# Nanobody swaps against a DUF4376 domain-containing protein

The target is a DUF4376 domain-containing protein from *Deefgea*.

Target sequence (possibly one domain of the protein): MYQLTKNPDIVILIENGASIPRGHRWFNDYETWLAAGGVPLTVETDEELRQGMVTKINTWRDQQEAAGFVFGHAEHTWDGGVAVATRLQNSVKMPWLPAGFYWTDANNVDVPMTLEQLQQLIAAHDQAIFNQGFRIHDRQRTMKAEVEKLSGEALAGFVVGWPA

Starting nanobody, numbered sequentially along the chain: QLQLVESGGGLVQPGGSLRLSCEASGFPFSGTPMAWYRQAPGKQRELVAFISSVDIATYADSVKGRFTISRDNAKNTVYLQMNSLRPEDTAIYYCAKYSISSSLRLTFYWGKGTPVTVSS

Structure prediction before any mutation:
């Protein structure tokens, strides 16, 4: 029912994965369960925990790569990302733009565009997606390198995500 | 199979010039955004020059006026002309691209890099 951690003041409730610190009311439930003859699962090895962190980092990376972002151009904030890249490339393939053509910014403002202005937006988005892709790639490599060097409580306390 | 192969690095005196090449294969090269990054010892990898899908180029402030990115679609090659080289330009230079996979995910690709040393 419970799993030990490398921190003796924290246990994991297996059913929901909750981390239960000493002093929490649910830690009393754990102590009652122990007194009734409960036997917790042993502490994960550093290698098992490290592999779990690598999996979490990969999941985070995939989420960031699929998520949108915002970028600035021509005094507007725009949505960017994989889906936007596809729509922009499809629009630039047209030999001319329809009358009244516009692109909608991140604040739902429709911005009229000439073909030249659309090409400038495409160039700005290309740059922004390159920067975002690099940030994600660099961050996931940095986190994996940190996880590889950590052990014990420092490893158990590692937080996946952007730096604070 | 996608490949990015950099060449043209070496040892050069301050004020000298080098031309880096990146031969690309395994993807539709024309209209693909391409970049040059560099990594100096003990530093993070940084963007140096970028050429968009519509052939608009941008540069890091530290290299503006000295470096020029260009592409030759017939040769599937992107270039970095580096002029007026300085010791702080010493780094490994990487060619890079991203692509949108069939799974609609960003994928980021690097070459192996070509080392540039600028010293007297």
């Amino acid at each position: 029912m419970y799993q030990l951690t490398k921190n003796p003041d924290i246990v994991i409730l297996i059913e929901n994965g909750a981390s239960i610190p000493r002093g929490h009311r649910w830690f009393n439930d754990y102590e009652t369960w122990l007194a009734a003859g409960g036997v917790p699962l042993t502490v994960e090895t550093d290698e098992e925990l490290r592999q779990g962190m690598v999996t979490k980092i990969n999941t985070w990376r995939d989420q960031q790569e699929a998520a949108g972002f915002v970028f600035g151009h021509a005094e507007h904030t725009w949505d960017g990302g994989v889906a936007v890249a596809t729509r922009l490339q499809n629009s630039v393939k047209m030999p001319w733009l329809p009358a009244g053509f516009y692109w909608t910014d991140a604040n739902n403002v429709d911005v009229p565009m000439t073909l030249e202005q659309l090409q400038q937006l495409i160039a700005a988005h290309d740059q922004a997606i390159f920067n975002q892709g690099f940030r994600i790639h660099d961050r996931q490599r940095t986190m994996k390198a940190e996880v590889e060097k950590l052990s014990g409580e420092a490893l158990a306390g590692f937080v996946v995500g952007w730096p604070a | 199979q996608l490949q990015l192969v950099e060449s043209g690095g070496g040892l050069v005196q301050p004020g000298g010039s080098l031309r880096l090449s990146c031969e690309a294969s395994g993807f539709p090269f024309s209209g693909t955004p391409m970049a040059w990054y560099r990594q100096a010892p003990g530093k993070q990898r940084e963007l140096v020059a970028f050429i968009s899908s519509v052939d608009i180029a941008t540069y890091a402030d530290s290299v503006k006026g000295r470096f020029t990115i260009s592409r030759d679609n017939a040769k599937n090659t992107v270039y970095l002309q580096m002029n007026s080289l300085r010791p702080e330009d010493t780094a490994i230079y990487y060619c890079a691209k991203y692509s949108i996979s069939s799974s609609l995910r960003l994928t980021f690709y690097w070459g192996k890099g070509t080392p540039v040393t600028v010293s007297s």

All structures and binding outcomes here come from computation, and none is measured.

## I56W and L104V

Swapping I56W in CDR2 and L104V in CDR3 is predicted to diminish binding relative to the starting design, the first baseline. W56 keeps the isoleucine's contact with target A123 and adds target Q120, while V104 rests against target V82, which the leucine only grazes. The added contacts do not explain the loss, and both swaps are dropped.

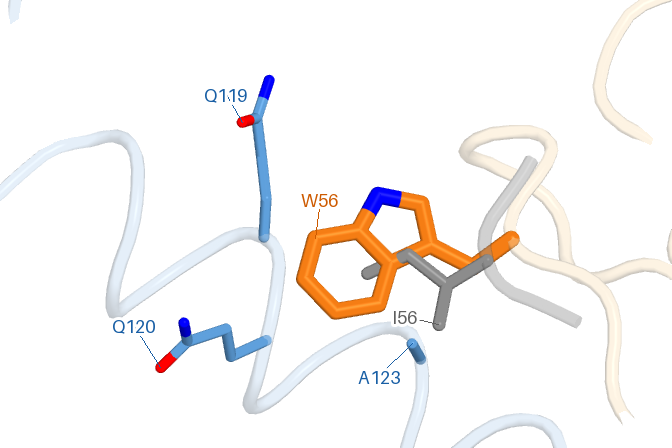
I56W beside target Q119, Q120 and A123, with the old side chain in gray, the new one in orange and target residues in blue. Each close-up shows one of several predicted models, with close polar atoms joined by dashes; the text follows the consensus of the predictions, so the two can differ.

## P33W

The CDR1 swap P33W is expected to leave binding about the same. Proline lies against target D126 and F130. Tryptophan keeps both, reaches target A85 and I129, and hydrogen-bonds to D126, while binder R105 stops packing against target D62. The wider footprint brings no net benefit, so proline stays.

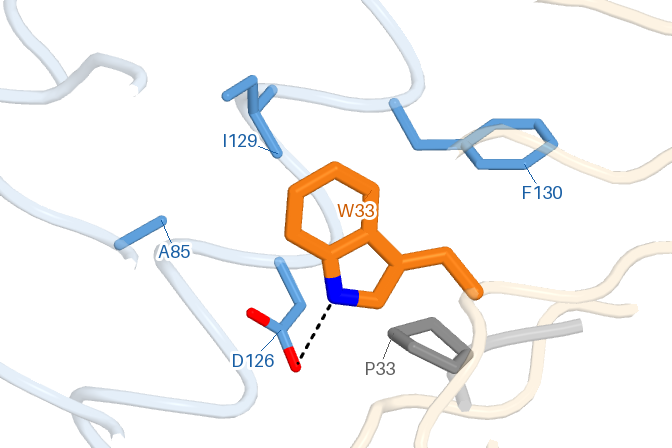
P33W with target A85, D126, I129 and F130.

## S52N

S52N, in CDR2, is predicted to diminish binding sharply. Serine sits against A123 and D126 on a target helix, but the asparagine mutant has no reliably modelled complex. Its short, polar amide may fit this spot poorly, although no contacts are available to confirm that. The baseline stands.

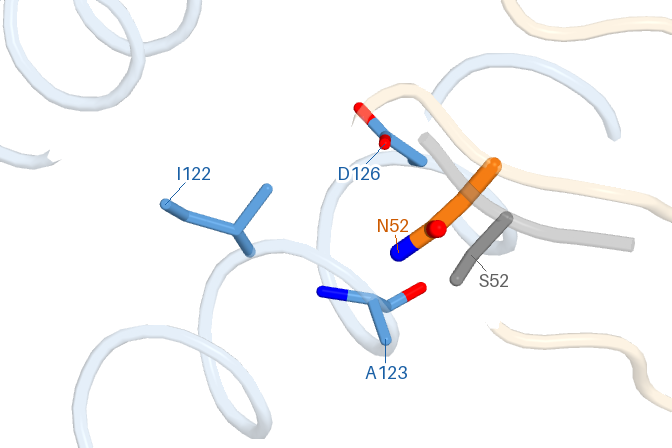
S52N near target I122, A123 and D126.

## S103G

Predicted binding hardly moves with S103G in CDR3. Neither serine nor glycine makes lasting contact with the target, which suggests that this side chain contributes little to the interface. The swap is not kept.

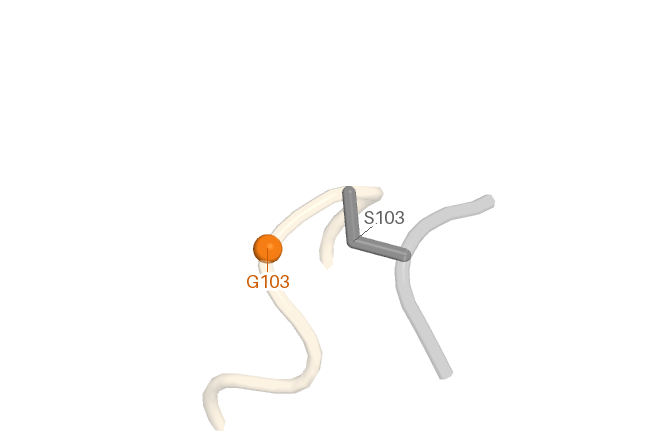
S103G, with no target residue close enough to draw.

## A35Y and Y98H

Together, A35Y in CDR1 and Y98H in CDR3 are expected to hurt badly. In the baseline, both positions touch target F130, and binder Y98 also meets target I129. The mutant cannot be placed with confidence and is discarded. Tyrosine at 35 may crowd F130, or the smaller, more polar histidine may cover it poorly, but the effects cannot be separated.

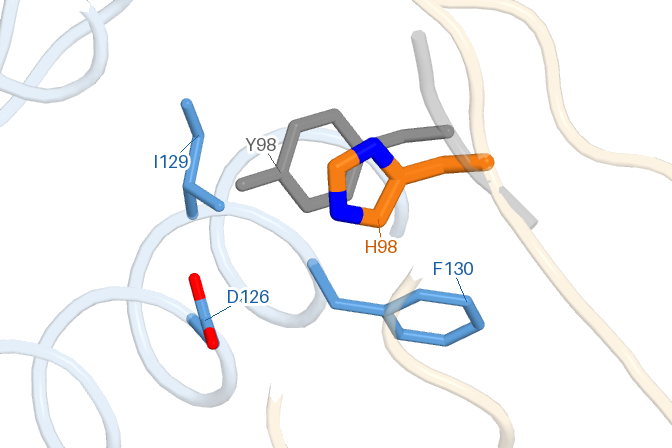
Y98H with target D126, I129 and F130.

## S103G and L104G

The neighbouring CDR3 swaps S103G and L104G make no appreciable difference to predicted binding. Position 103 still has no stable partner. L104 only brushes target V82, and G104 is similarly peripheral beside target E65, A66 and V82. Both side chains appear dispensable, and the baseline is unchanged.

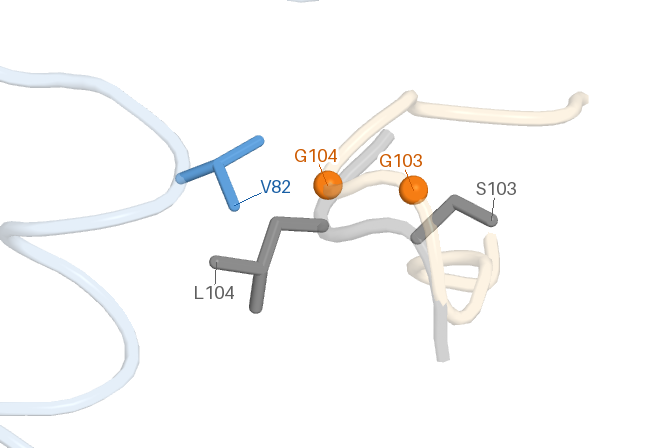
L104G and S103G near target V82.

## F50S and L104G

Combining F50S in CDR2 with L104G in CDR3 is predicted to boost binding. F50 spans target D126, Q127 and F130, whereas serine touches only F130. Position 104 still just skims target V82.

Around the smaller residue, binder L47 now meets target F130 and binder Y37 hydrogen-bonds to the F130 backbone. Binder V54 reaches target V92, although binder S53 and T58 lose side-chain hydrogen bonds. Removing the ring may let the target helix settle against the framework, but this mutant does not isolate either swap. Both enter the baseline.

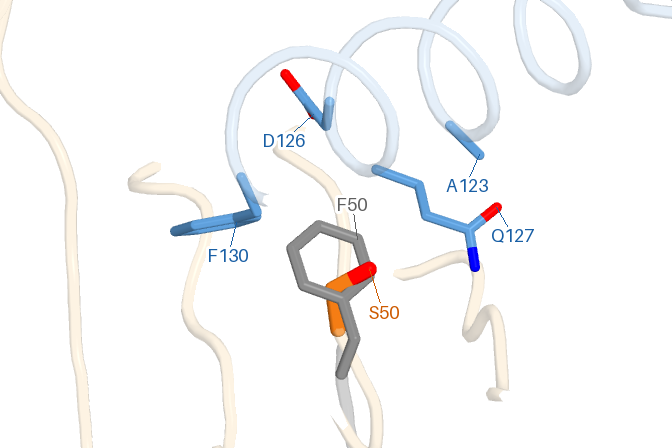
F50S with target A123, D126, Q127 and F130.

## T58Y and F108N

T58Y in CDR2 with F108N in CDR3 is expected to hurt. Y58 keeps the contact with target Q127, adds target A123 and hydrogen-bonds to the backbone of target A124. However, F108 covers target I129, F130 and G133, and asparagine retains only G133. The lost hydrophobic cover plausibly outweighs the new CDR2 contacts. Neither swap is kept.

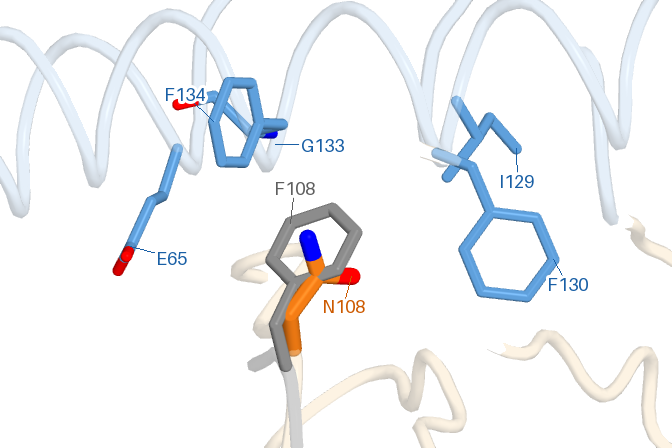
F108N among target E65, I129, F130, G133 and F134.

## Y98L

On its own, the CDR3 swap Y98L is predicted to diminish binding greatly. In this baseline, Y98 hydrogen-bonds to target D126 as well as lying against target I129 and F130. Leucine keeps the hydrophobic contacts but cannot make the bond, and binder L47 and S50 lose touch with F130. The site seems to need tyrosine's combination of ring and hydroxyl, and Y98 remains.

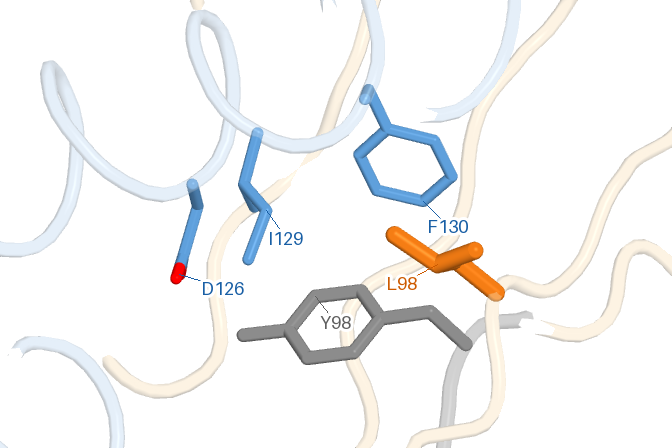
Y98L beside target D126, I129 and F130.

## L106F

L106F, also in CDR3, is expected to help. Leucine contacts target E65, V82 and I129. Phenylalanine nestles among target G81, V82, A85 and I129, and its backbone hydrogen-bonds to that of E65. Next door, binder R105 gains packing against target E65 and A66. The larger ring probably fills this mostly nonpolar patch more fully, and the mutant becomes the baseline.

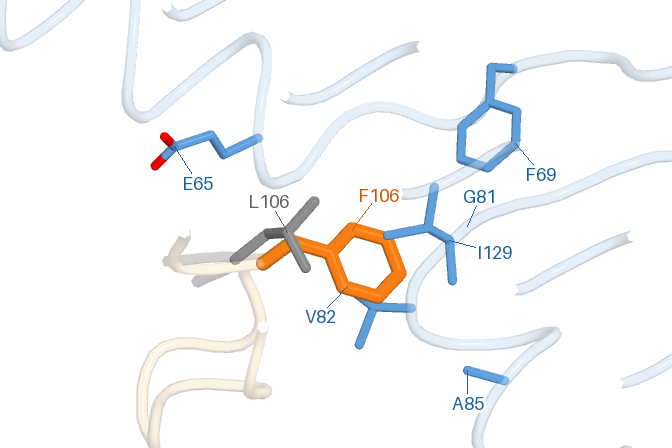
L106F with target E65, F69, G81, V82, A85 and I129.

## F106L and T107Y

The CDR3 reversion F106L, paired with T107Y, leaves predicted binding roughly level. Leucine gives up target G81, A85 and the backbone bond to target E65, while neither residue at 107 steadily engages the target. Binder F108 gains target F130 and F134, and the backbone of binder Y59 bonds to target Q127. These adjustments may offset the loss of the ring. The baseline keeps F106 and T107.

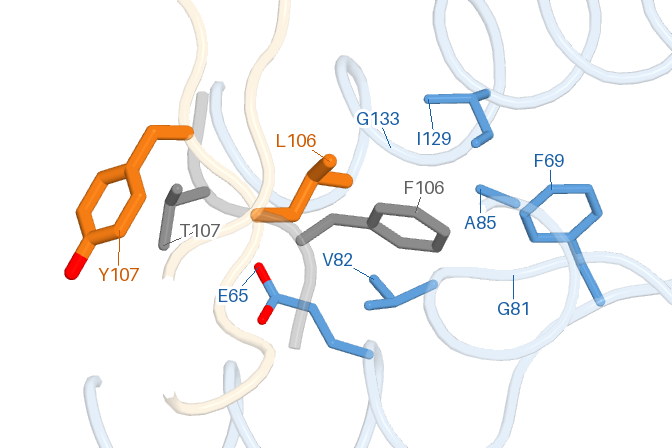
F106L and T107Y near target E65, G81, V82, A85 and I129.

## S53N and F106N

A mutant carrying S53N in CDR2 and F106N in CDR3 is predicted to diminish binding severely. In the baseline, S53 hydrogen-bonds to target Q89 and, through its backbone, to target D126, while F106 occupies the patch around target V82 and I129. No dependable pose emerges, and the pair is dropped. A polar amide probably suits that patch poorly, though S53N may contribute.

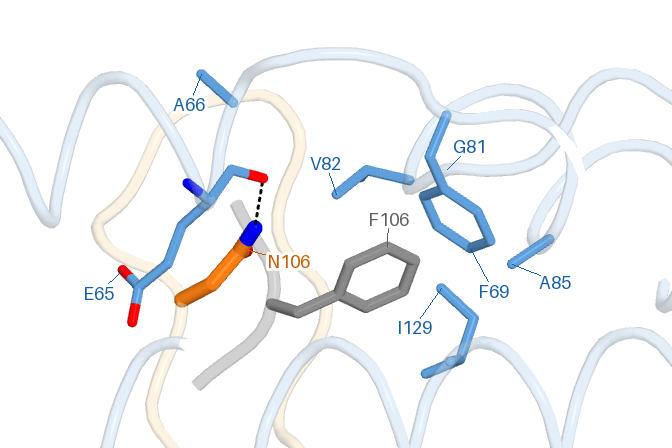
F106N with target E65, G81, V82, A85 and I129.

## Y98K

Y98K in CDR3 is expected to hurt greatly. Tyrosine lies against target D126, I129 and F130 and hydrogen-bonds to D126, whereas the lysine mutant has no trustworthy bound arrangement. Lysine could in principle pair with the aspartate, but a flexible, charged chain is apparently no substitute for the ring beside two hydrophobic residues. Tyrosine stays.

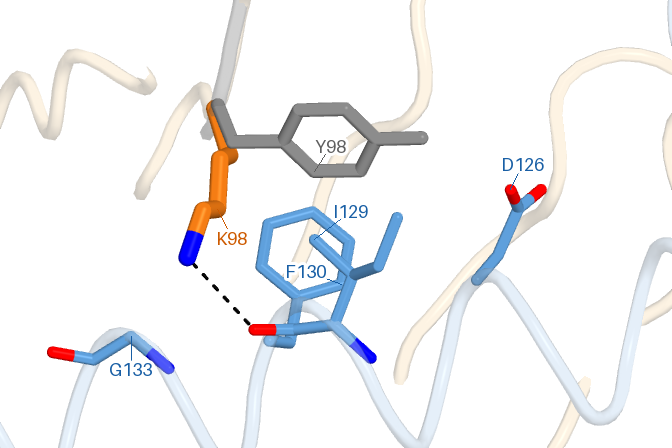
Y98K near target D126, I129, F130 and G133.

## F106Y and F108S

The CDR3 pair F106Y and F108S is predicted to diminish binding. Y106 keeps the backbone bond to target E65 and the contacts with target V82 and I129, but trades target G81 and A85 for F69, Q132, G133 and I136. Where F108 rests on target E65, I129 and G133, serine merely grazes target G133 and F134. As with F108N, losing this ring is a plausible cause, but a second swap again clouds the reading. The baseline holds.

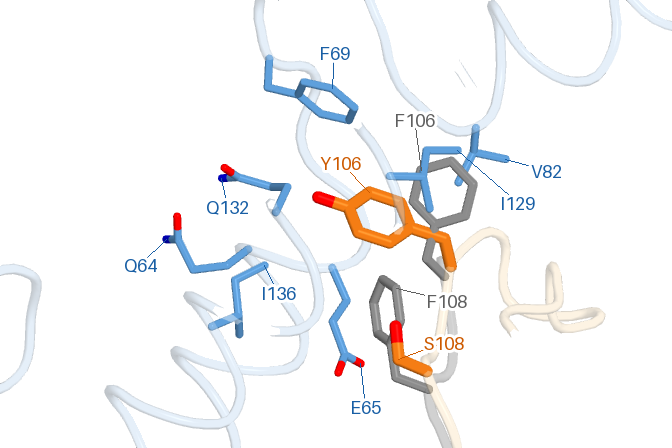
F106Y and F108S with target E65, F69, V82, I129, Q132 and I136.

## P33A and S52I

P33A in CDR1 plus S52I in CDR2 is expected to hurt substantially. The baseline's P33 touches target D126 and F130, and its S52 touches target A123 and D126. The mutant's placement is too uncertain to interpret. A branched hydrocarbon may be unsuitable beside the aspartate, or the proline may be missed. Neither swap is carried forward.

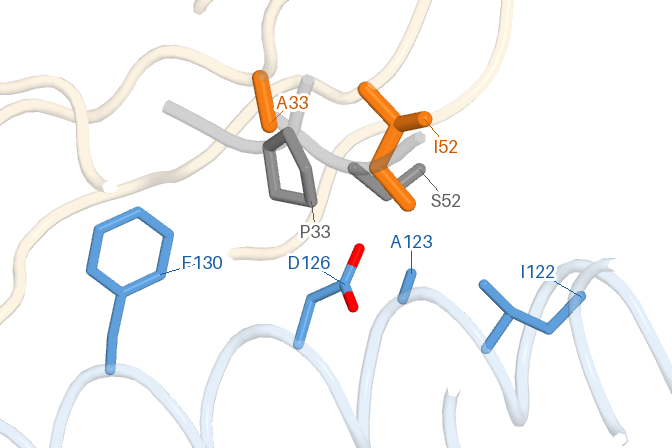
S52I and P33A beside target I122, A123, D126 and F130.

## M34W and S52R

M34W in CDR1 plus S52R in CDR2 is predicted to boost binding. Position 34 has only glancing contact with target F130 before and after. Serine at 52 sits against target A123 and D126, whereas arginine lies along target I122 and forms a salt bridge with D126.

Elsewhere, binder R45 gains a salt bridge with target D138 and binder A96 meets target F130, while binder S50 leaves F130 and binder S53 loses its hydrogen bonds. The new charge pairs are a likely source of the gain, though W34 could act indirectly. Both swaps join the baseline.

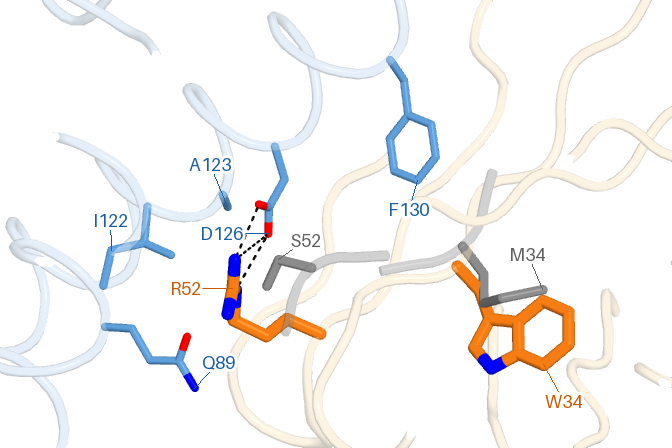
S52R and M34W with target Q89, I122, A123, D126 and F130.

## S50F

Restoring the original CDR2 residue with S50F is expected to hurt markedly. Serine now scarcely reaches target Q127, while phenylalanine presses on target A123, D126 and Q127. Yet binder R45 loses its salt bridge with target D138, and binder I56 loses target Q119 and A123. This single swap supports the idea that bulk at 50 keeps other parts of the interface from seating. S50 is retained.

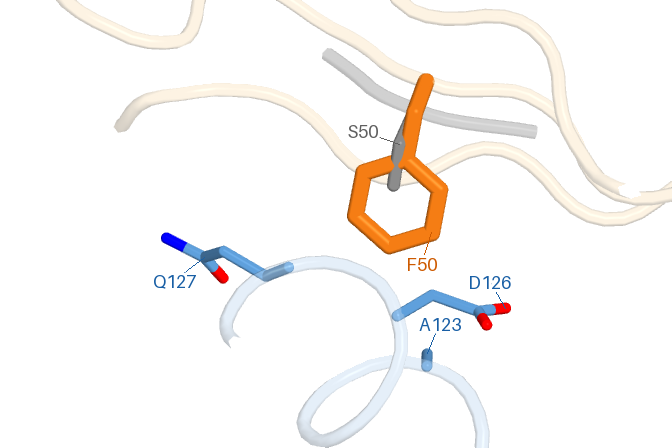
S50F beside target A123, D126 and Q127.

## A35E and Y98F

The combination of A35E in CDR1 and Y98F in CDR3 is predicted to diminish binding steeply. Baseline A35 and Y98 both touch target F130, and the mutant yields no convincing complex. Glutamate would put a charge beside that ring, and phenylalanine lacks the hydroxyl that bonds to target D126. Either could be responsible, and both are discarded.

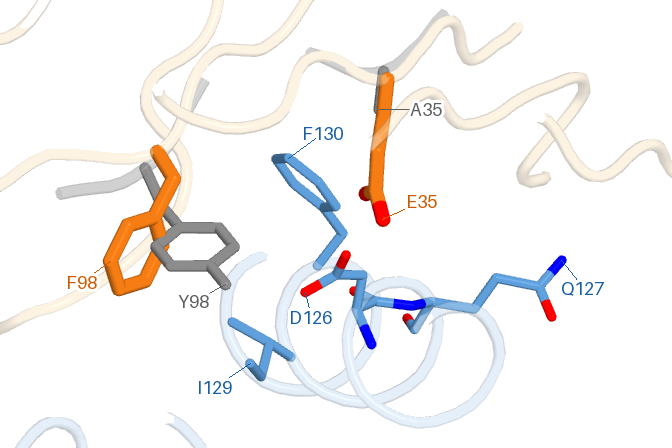
Y98F and A35E laid onto the baseline's pose, with target D126, Q127, I129 and F130.

## The final design and what the target favors

The best design carries M34W, F50S, S52R, L104G and L106F. It is predicted to bind far better than the starting nanobody, and its interface is modelled with confidence.

Final sequence: QLQLVESGGGLVQPGGSLRLSCEASGFPFSGTPWAWYRQAPGKQRELVASIRSVDIATYADSVKGRFTISRDNAKNTVYLQMNSLRPEDTAIYYCAKYSISSSGRFTFYWGKGTPVTVSS

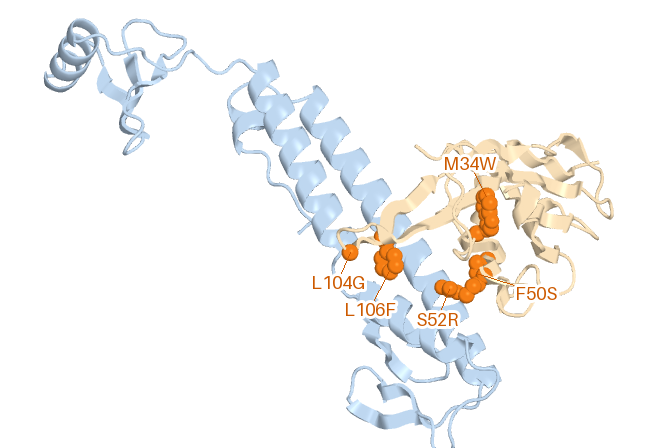
The whole final complex, with the target in pale blue, the binder in pale orange and side chains that differ from the start as orange spheres.

The predictions favor a binder that surrounds target I129, F130 and F134 with nonpolar and aromatic side chains. Binder P33, A35, A96 and Y98 gather around F130, while framework Y37 and W110 meet F134. Tyrosine at 98 has particularly clear support, since it also hydrogen-bonds to target D126 and both single replacements are expected to hurt greatly. Phenylalanine suits binder position 106, against target V82, A85 and I129, although leucine is tolerated. Paired swaps suggest keeping phenylalanine at 108 as well.

Around this core, the models favor arginines facing the target's acidic residues: binder R52 at target D126, binder R45 at target D138, and binder R105 at target D62 and E65. They also prefer a small serine to phenylalanine at binder position 50. Binder positions 103, 104 and 107 offer little direct contact.

The predictions argue against replacing binder Y98, restoring bulk at 50 or placing asparagine at 52. Less certainly, because the swaps come in pairs, they disfavor isoleucine at 52, large or charged residues at 35, and small polar residues at 106 or 108. Extra local contact is not enough to raise predicted binding, especially when a larger side chain costs interactions elsewhere.